Side-chain changes in an antibody Fv against a HigA antitoxin

The binder covered a mostly helical surface of a HigA family addiction module antitoxin from Enterobacterales, where a hydrophobic patch was bordered by acidic side chains and an arginine. All structures and binding outcomes here were computed, not measured.

Target sequence: MGEILTEEFLKPLNMSNDELAEAMGSCKQYIDDILCGLRRLTNEDARILAAIFGTDEDFWSNLQEMQVHREQQHK

Starting Fv: VH: EVQLVESGAEVKKPGSSVKVSCKASGYSFSDSVIHWVRQAPGQGLEWMGGIFILLDKTYYAQKFQGRVTITADESTSTAYMELSSLRSEDTAVYYCARRRPGKSPTALVWGQGTTVTVSS VL: QSALTQPASVSGSLGQSVTISCTGTSSDVGNYNYVSWYQQHPGKAPNLMIYETKRASGVSNRFSGSKSGNTASLTISGLQAEDEADYYCSSLVIFRAGVFGGGTKLTVL

Folding the sequences together gives this model.
Amino acid sequence: MGEILTEEFLKPLNMSNDELAEAMGSCKQYIDDILCGLRRLTNEDARILAAIFGTDEDFWSNLQEMQVHREQQHK
Amino acid sequence: EVQLVESGAEVKKPGSSVKVSCKASGYSFSDSVIHWVRQAPGQGLEWMGGIFILLDKTYYAQKFQGRVTITADESTSTAYMELSSLRSEDTAVYYCARRRPGKSPTALVWGQGTTVTVSS
Amino acid sequence: QSALTQPASVSGSLGQSVTISCTGTSSDVGNYNYVSWYQQHPGKAPNLMIYETKRASGVSNRFSGSKSGNTASLTISGLQAEDEADYYCSSLVIFRAGVFGGGTKLTVL
């Protein structure tokens, strides 16, 4: 999840982690933890991300859910 | 190493449909985006649409909205593009191209192309 | 879809350098740090040359990419006969329409 957010949204849009934190109303550490995979998105975080980047409302929740599902299948 | 192999050349009549396949090998199919790009003779590259396999989410160029359908079959690692109501101006080479969102490189790897000729 | 504008053709002599421009709107080039460049020889599929201003694996260091404002550039130094091809710039993201430039034919004199 964090790789897609970084490589497909932040970098192409020239948006820093600090700028994303401001847009989400969060601190930088919270965002850094999400991007490196130490913290999962809440449903609220996912809706905020969808609004910021113009994705479908459920895009981020579905992405996180499907990546967890794939990890379980490879165990 | 990923490879994309497309289905063979097709000759079609105006008003019919064509369905081109794109079989991927080498890497996980489900975390790919498969794009479809066509090139008419002597013309440039024209993006038609794409599919993010993991989410089964499709995107279409406005020009092709309503005429193109992009699907994928994870069990066979194959993506499909179907173009309906064919006209002579749809004569082109149709490429599939793959990238893996969030992975490096984030650029496209191309199939060999499928020639579709539309003639009466 | 938004167009990326490329010159229709450029030419250069063997051993010289040429630059191919790719200009778009702020949503295509200016807002995106990453424009990809593809080389296409006649009858073949496009090949990746440059992504995110970096060379793709196996691509000669004679090829370089840069970006300034709304313009991305592909520079080819030490021109060789095999560099004669069509070159396309592209800006692709998951949820946005894919965008290709109109292509530039490079002639090596």

HC and LC mark the binder's heavy and light chains, and each chain is numbered sequentially. In the starting model, HC Phe52, Leu54 and Leu55 covered target Phe59, Leu63 and Met66, while LC Phe95 lay against target Phe9, Thr55 and Phe59. CDR-H3 met the acidic edge at target Glu3 and Glu8. Each variant was built on the reference, meaning the best design up to that point, and compared with it.

The binder carrying HC R100L was predicted to underperform the reference by a wide margin. This CDR-H3 arginine had only grazed target Glu8, and the leucine variant could not be placed reliably on the target. So slight a contact did not explain so large a loss.

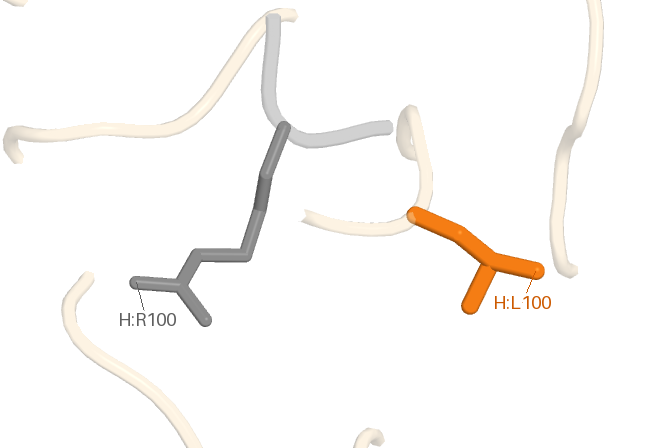
HC R100L on the earlier pose, with the old side chain gray, the new one orange and no target residue (otherwise blue) close enough to draw. The close-ups each come from a single predicted structure, whose polar contacts are dashed; the discussion ignores those that don't recur across predictions.

The HC K103D variant's predicted affinity decreased sharply. The lysine, also in CDR-H3, had formed a salt bridge with target Glu3. No dependable pose emerged with aspartate, but putting a negative charge beside a glutamate plausibly turned attraction into repulsion.

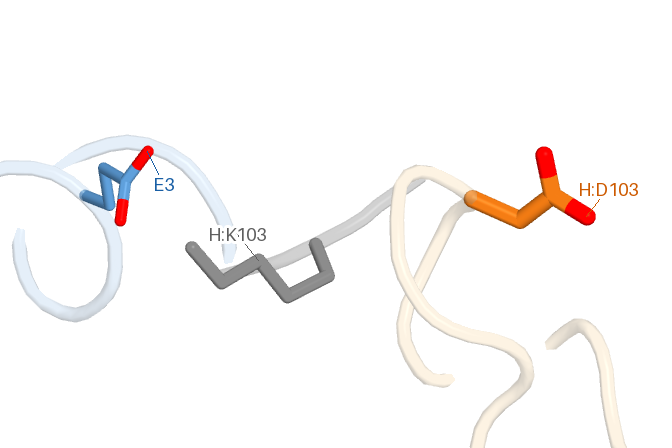
HC K103D on the earlier pose, beside target Glu3.

With HC F52I, the binder ended up binding far worse in the prediction. The CDR-H2 phenylalanine had rested on target Phe59 and Leu63, and the variant's placement was uncertain. Isoleucine is also hydrophobic, but its smaller, branched shape probably could not replace the flat face of the ring.

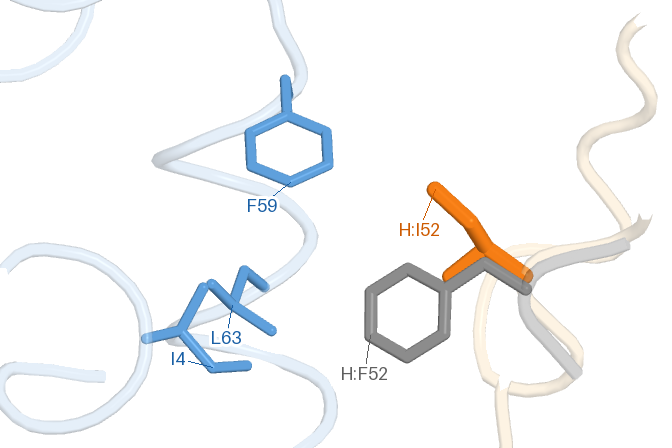
HC F52I on the earlier pose, with target Ile4, Phe59 and Leu63.

The computed effect of HC G102H/LC F95L on binding was strongly negative. The glycine's backbone had hydrogen-bonded to target Glu8, and the CDR-L3 phenylalanine had covered target Phe9, Thr55 and Phe59. Histidine may have strained the loop, or leucine may have underfilled the patch. Without a trustworthy pose or separate tests, neither could be singled out.

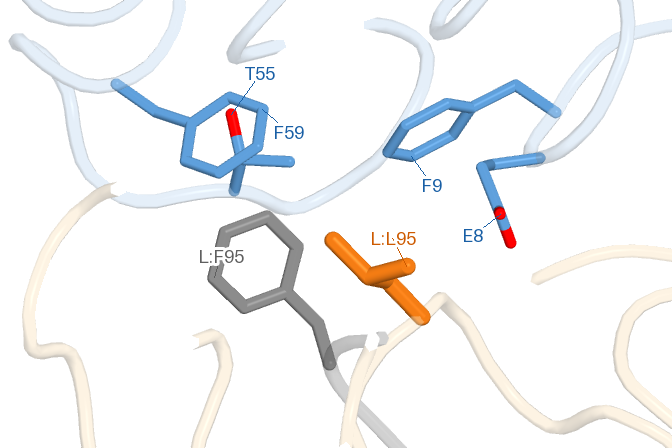
LC F95L with target Glu8, Phe9, Thr55 and Phe59.

HC P101H/LC Y32W appeared to impair modelled binding severely. The proline had sat against target Ile4 and Glu8. The CDR-L1 tyrosine had contacted target Pro12 and Leu13, with a main-chain hydrogen bond to Pro12. Both replacements were bulkier, so crowding was possible, although the new contacts could not be established.

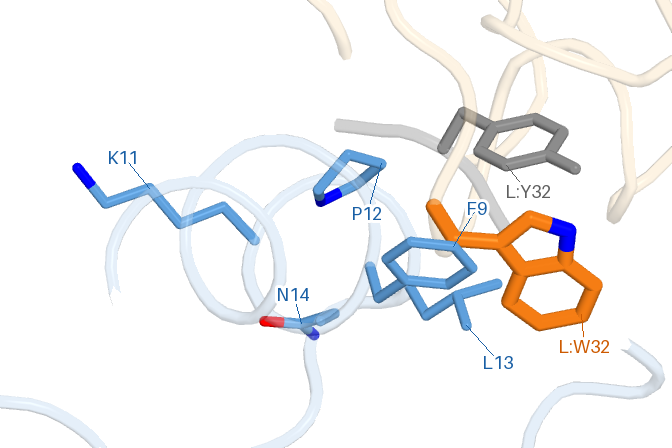
LC Y32W on the earlier pose, with target Phe9, Lys11, Pro12, Leu13 and Asn14.

For HC S104G/LC K54I, predicted affinity was higher than the reference's. Neither original residue had held a consistent target contact. The new CDR-H3 glycine just reached target Glu7, the CDR-L2 isoleucine had no stable partner, and LC Tyr32 stopped packing against target Pro12. These contacts hardly explained the gain, though glycine may have let the loop settle more comfortably. Both changes were carried forward.

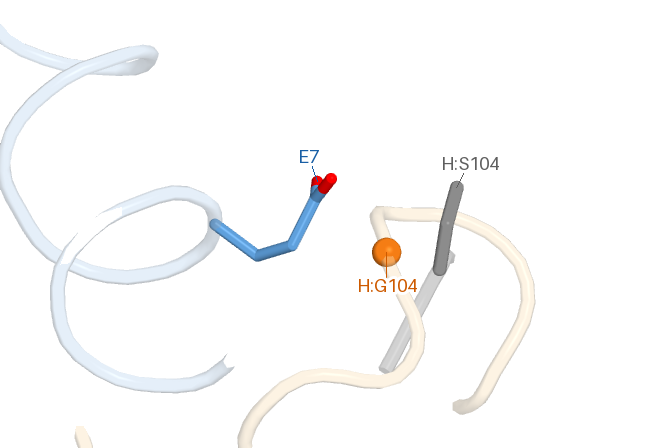
HC S104G near target Glu7, with the old binder laid onto the new pose.

The binder carrying HC D31Y/LC N31M was predicted to fall far short of this new reference. The CDR-H1 aspartate had lightly touched target Arg70, as the CDR-L1 asparagine had target Leu13. The variant gave no convincing pose. Losing a negative charge near the arginine may have mattered, but that change was not tested alone.

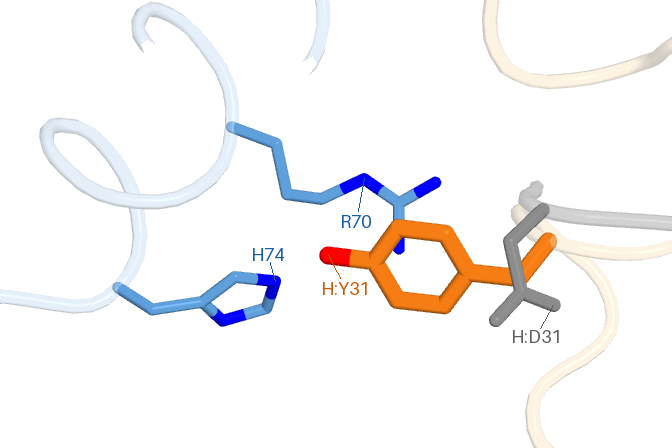
HC D31Y on the earlier pose, with target Arg70 and His74.

The HC D31L/LC F95M variant's computed affinity dropped steeply. It removed the same acid near target Arg70 and exchanged the ring on target Phe9, Thr55 and Phe59 for a flexible chain. Its binding geometry was unresolved, and either the lost charge or the lost aromatic surface could have been responsible.

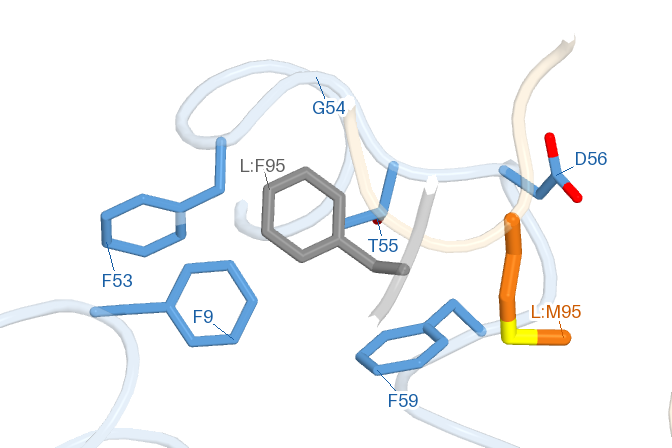
LC F95M with target Phe9, Phe53, Gly54, Thr55, Asp56 and Phe59.

As for HC R100L, now made on the updated reference, the binder again ended up with far weaker predicted binding. The arginine had still only skimmed target Glu8, and the variant again lacked a reliable pose. An indirect effect on CDR-H3 shape was conceivable, but the contacts gave no answer.

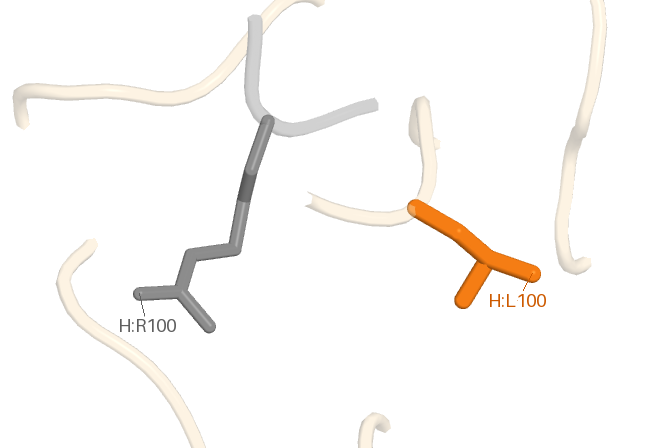
HC R100L on the earlier pose, with no target residue close enough to draw.

The modelled effect of HC P101K on binding was heavily negative. In this reference the proline leaned on target Ile4. Lysine might have seemed suited to the acidic neighborhood, yet no credible complex resulted. A long, charged side chain was probably a poor match for this small hydrophobic contact.

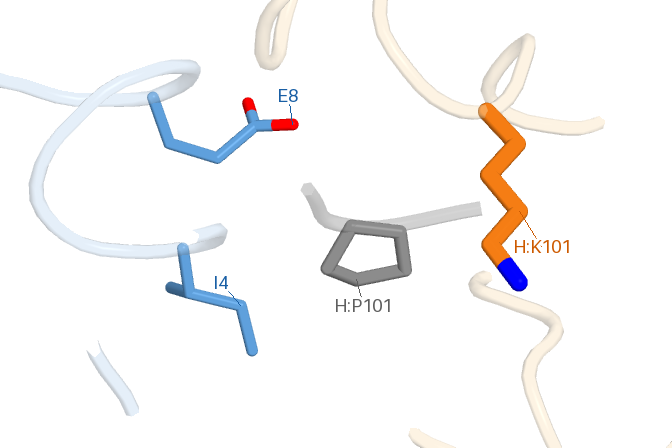
HC P101K on the earlier pose, with target Ile4 and Glu8.

HC P101G/LC Y32I appeared to weaken predicted binding greatly. The tyrosine had no persistent target contact in this reference, whereas the proline still met target Ile4. Glycine would have removed that packing and loosened the loop. That was a reasonable explanation, but the pose was uncertain and the LC change could also have contributed.

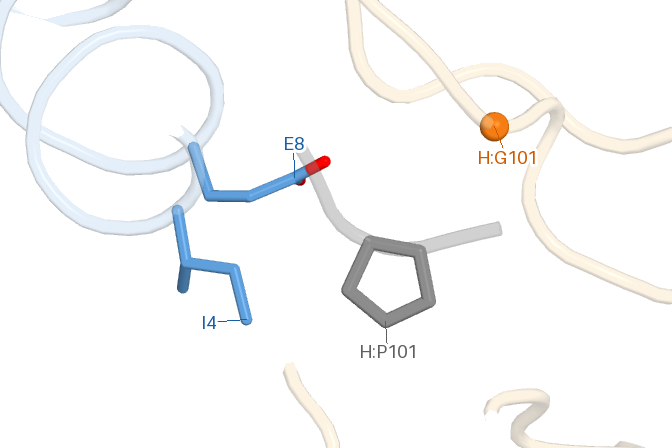
HC P101G on the earlier pose, with target Ile4 and Glu8.

For HC L54K/LC R96H, expected affinity was much lower than the reference's. The CDR-H2 leucine had lain against target Met66, while the CDR-L3 arginine only brushed target Gly54. The variant could not be positioned with confidence. Lysine would have brought charge onto a nonpolar contact near target Arg70, which may account for part of the loss.

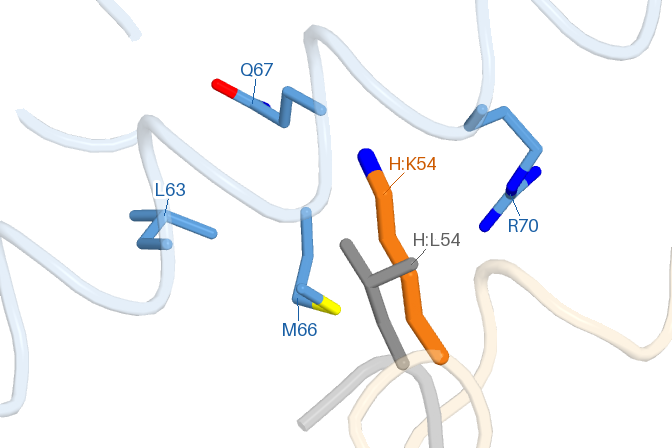
HC L54K on the earlier pose, with target Leu63, Met66, Gln67 and Arg70.

The binder carrying HC L55I was predicted to outperform the reference. Leucine at this CDR-H2 position had contacted target Phe59, Asn62, Leu63 and Met66, and isoleucine kept all but Met66 in this model. Elsewhere, HC Asp31 gained a salt bridge to target Arg70, and LC Glu52 came against target Pro12. Moving the side chain's branch closer to the backbone may have adjusted how the Fv sat. The change was kept.

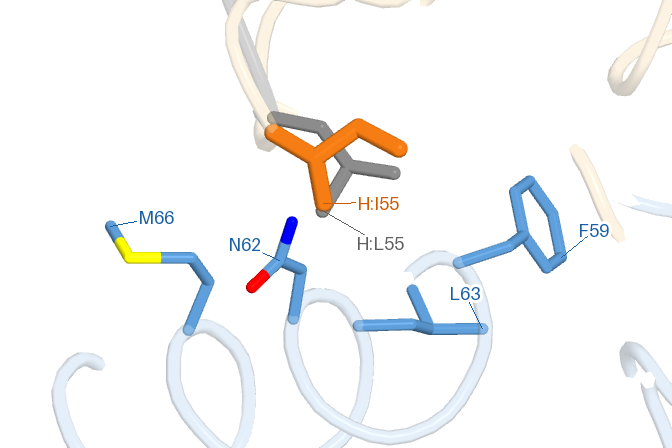
HC L55I with target Phe59, Asn62, Leu63 and Met66.

The HC R99A/LC Y34H variant's predicted affinity decreased. Alanine gave up the CDR-H3 arginine's salt bridge to target Glu8 and made no lasting contact in its place. In CDR-L1, histidine rested on target Pro12 as tyrosine had. The missing salt bridge was therefore the likelier cause, though the changes were not separated.

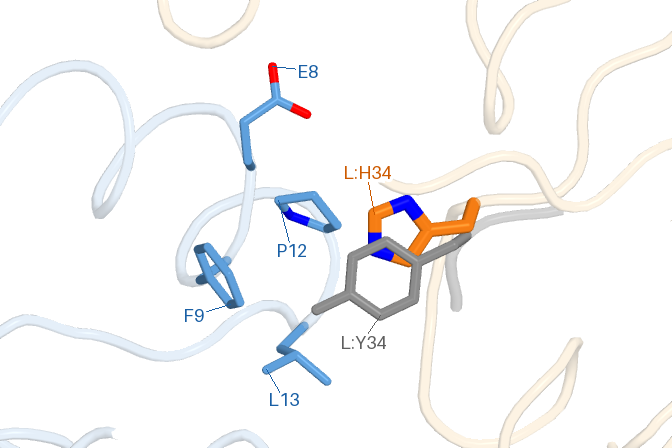
LC Y34H with target Glu8, Phe9, Pro12 and Leu13.

With HC Y59R/LC F95T, the binder ended up binding worse in the model. The CDR-H2 tyrosine had made only glancing contact with target Asp56 and Phe59, and arginine formed a salt bridge to Asp56. Threonine retained target Thr55 and Phe59 but lost Phe9, while LC Tyr32 picked up target Phe53. The added contacts may have been too little to offset the loss of the aromatic ring.

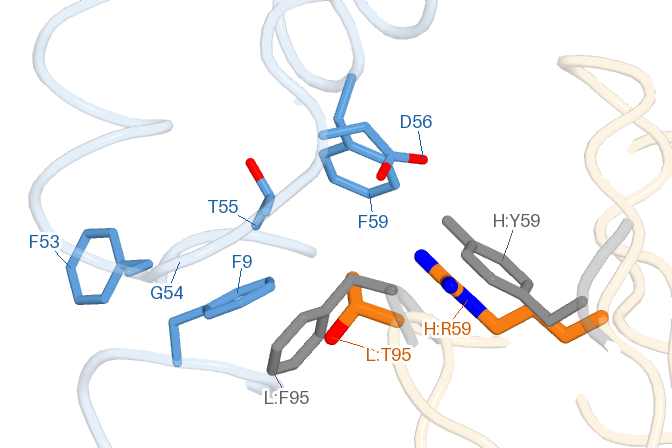
LC F95T and HC Y59R with target Phe9, Phe53, Thr55, Asp56 and Phe59.

The predicted effect of HC R100L/P101V on binding was positive. Leucine grazed target Glu8 as arginine had, and valine took over the proline's contact with target Ile4. Elsewhere, the HC Gly104 backbone gained a hydrogen bond to target Glu8, HC Tyr59 hydrogen-bonded to target Asp56, and HC Leu54 reached target Arg70. HC Lys103 lost its salt bridge to target Glu3, and LC Tyr34 and Glu52 came off target Pro12.

Since HC R100L alone had twice fared badly, replacing the neighboring proline may have freed the loop to accommodate leucine. Valine was never tested alone, however, and the background now included HC L55I. Both changes were carried forward.

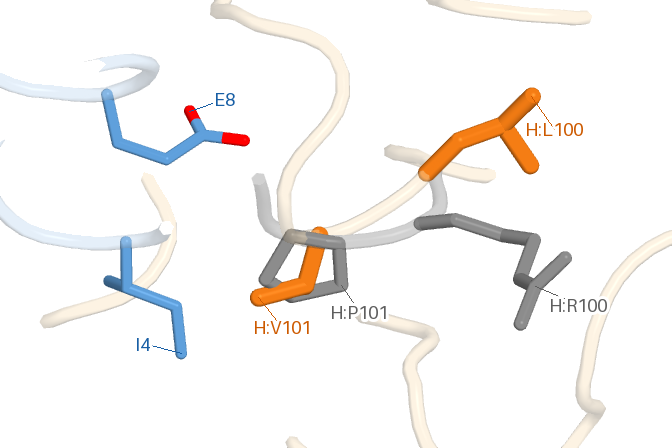
HC R100L/P101V with target Ile4 and Glu8.

LC R96W appeared to impair computed binding badly. The CDR-L3 arginine had only just reached target Gly54, and tryptophan made similarly marginal contact with Gly54 and Thr55. HC Lys57 gained packing against target Asp56, but HC Leu54 lost target Arg70 and HC Ile55 lost target Leu63 and Met66. The bulky ring may have tilted the Fv and drawn CDR-H2 away from the helix.

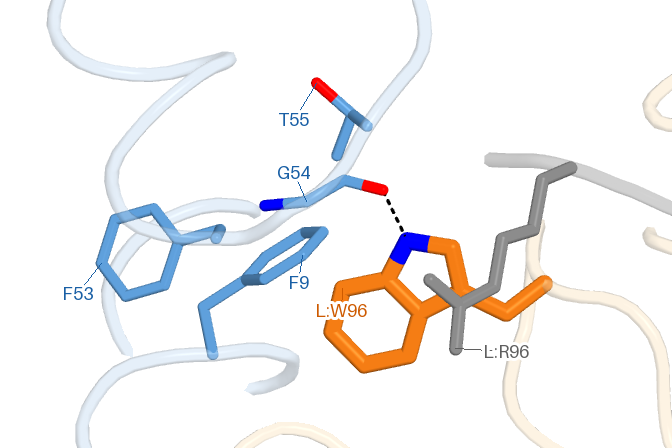
LC R96W with target Phe9, Phe53, Gly54 and Thr55.

The best design overall carried HC L55I/R100L/P101V/S104G and LC K54I. It was predicted to bind far better than the starting Fv, with a confidently modelled interface.

Final Fv: VH: EVQLVESGAEVKKPGSSVKVSCKASGYSFSDSVIHWVRQAPGQGLEWMGGIFILIDKTYYAQKFQGRVTITADESTSTAYMELSSLRSEDTAVYYCARRLVGKGPTALVWGQGTTVTVSS VL: QSALTQPASVSGSLGQSVTISCTGTSSDVGNYNYVSWYQQHPGKAPNLMIYETIRASGVSNRFSGSKSGNTASLTISGLQAEDEADYYCSSLVIFRAGVFGGGTKLTVL

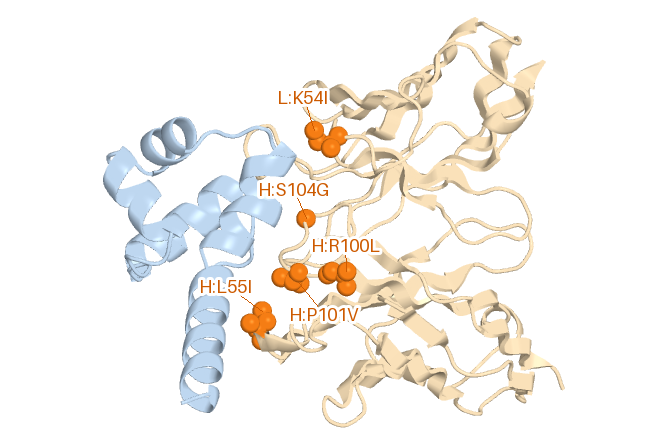
The whole final complex, with the target pale blue, the binder pale orange and side chains that differ from the start as orange spheres.

Taken together, the predictions favored well-fitted hydrophobic side chains around target Phe59. That meant an aromatic ring at HC 52 and probably at LC 95, although the latter was only changed in pairs. HC Leu54 and Ile55 supplied aliphatic cover along the helix, both contacting target Met66 in the final model. At the other side, HC Pro105, LC Tyr51 and LC Ile54 ended up against target Pro12, with LC Tyr32 and Tyr34 on target Leu13.

Around the polar rim, the favored arrangement paired HC Asp31 with target Arg70, HC Tyr59 with target Asp56 and HC Arg99 with target Glu8. Glycines at HC 102 and 104 offered backbone hydrogen bonds to that same glutamate. HC 101 did best with a compact nonpolar residue against target Ile4, and leucine at HC 100 was favored only in the variant that also had valine there.

The predictions argued against an acid at HC 103, lysine at HC 101, isoleucine in place of the HC 52 ring and tryptophan at LC 96. Less directly, they also discouraged putting a positive charge at HC 54 or removing the charges at HC 31 and 99.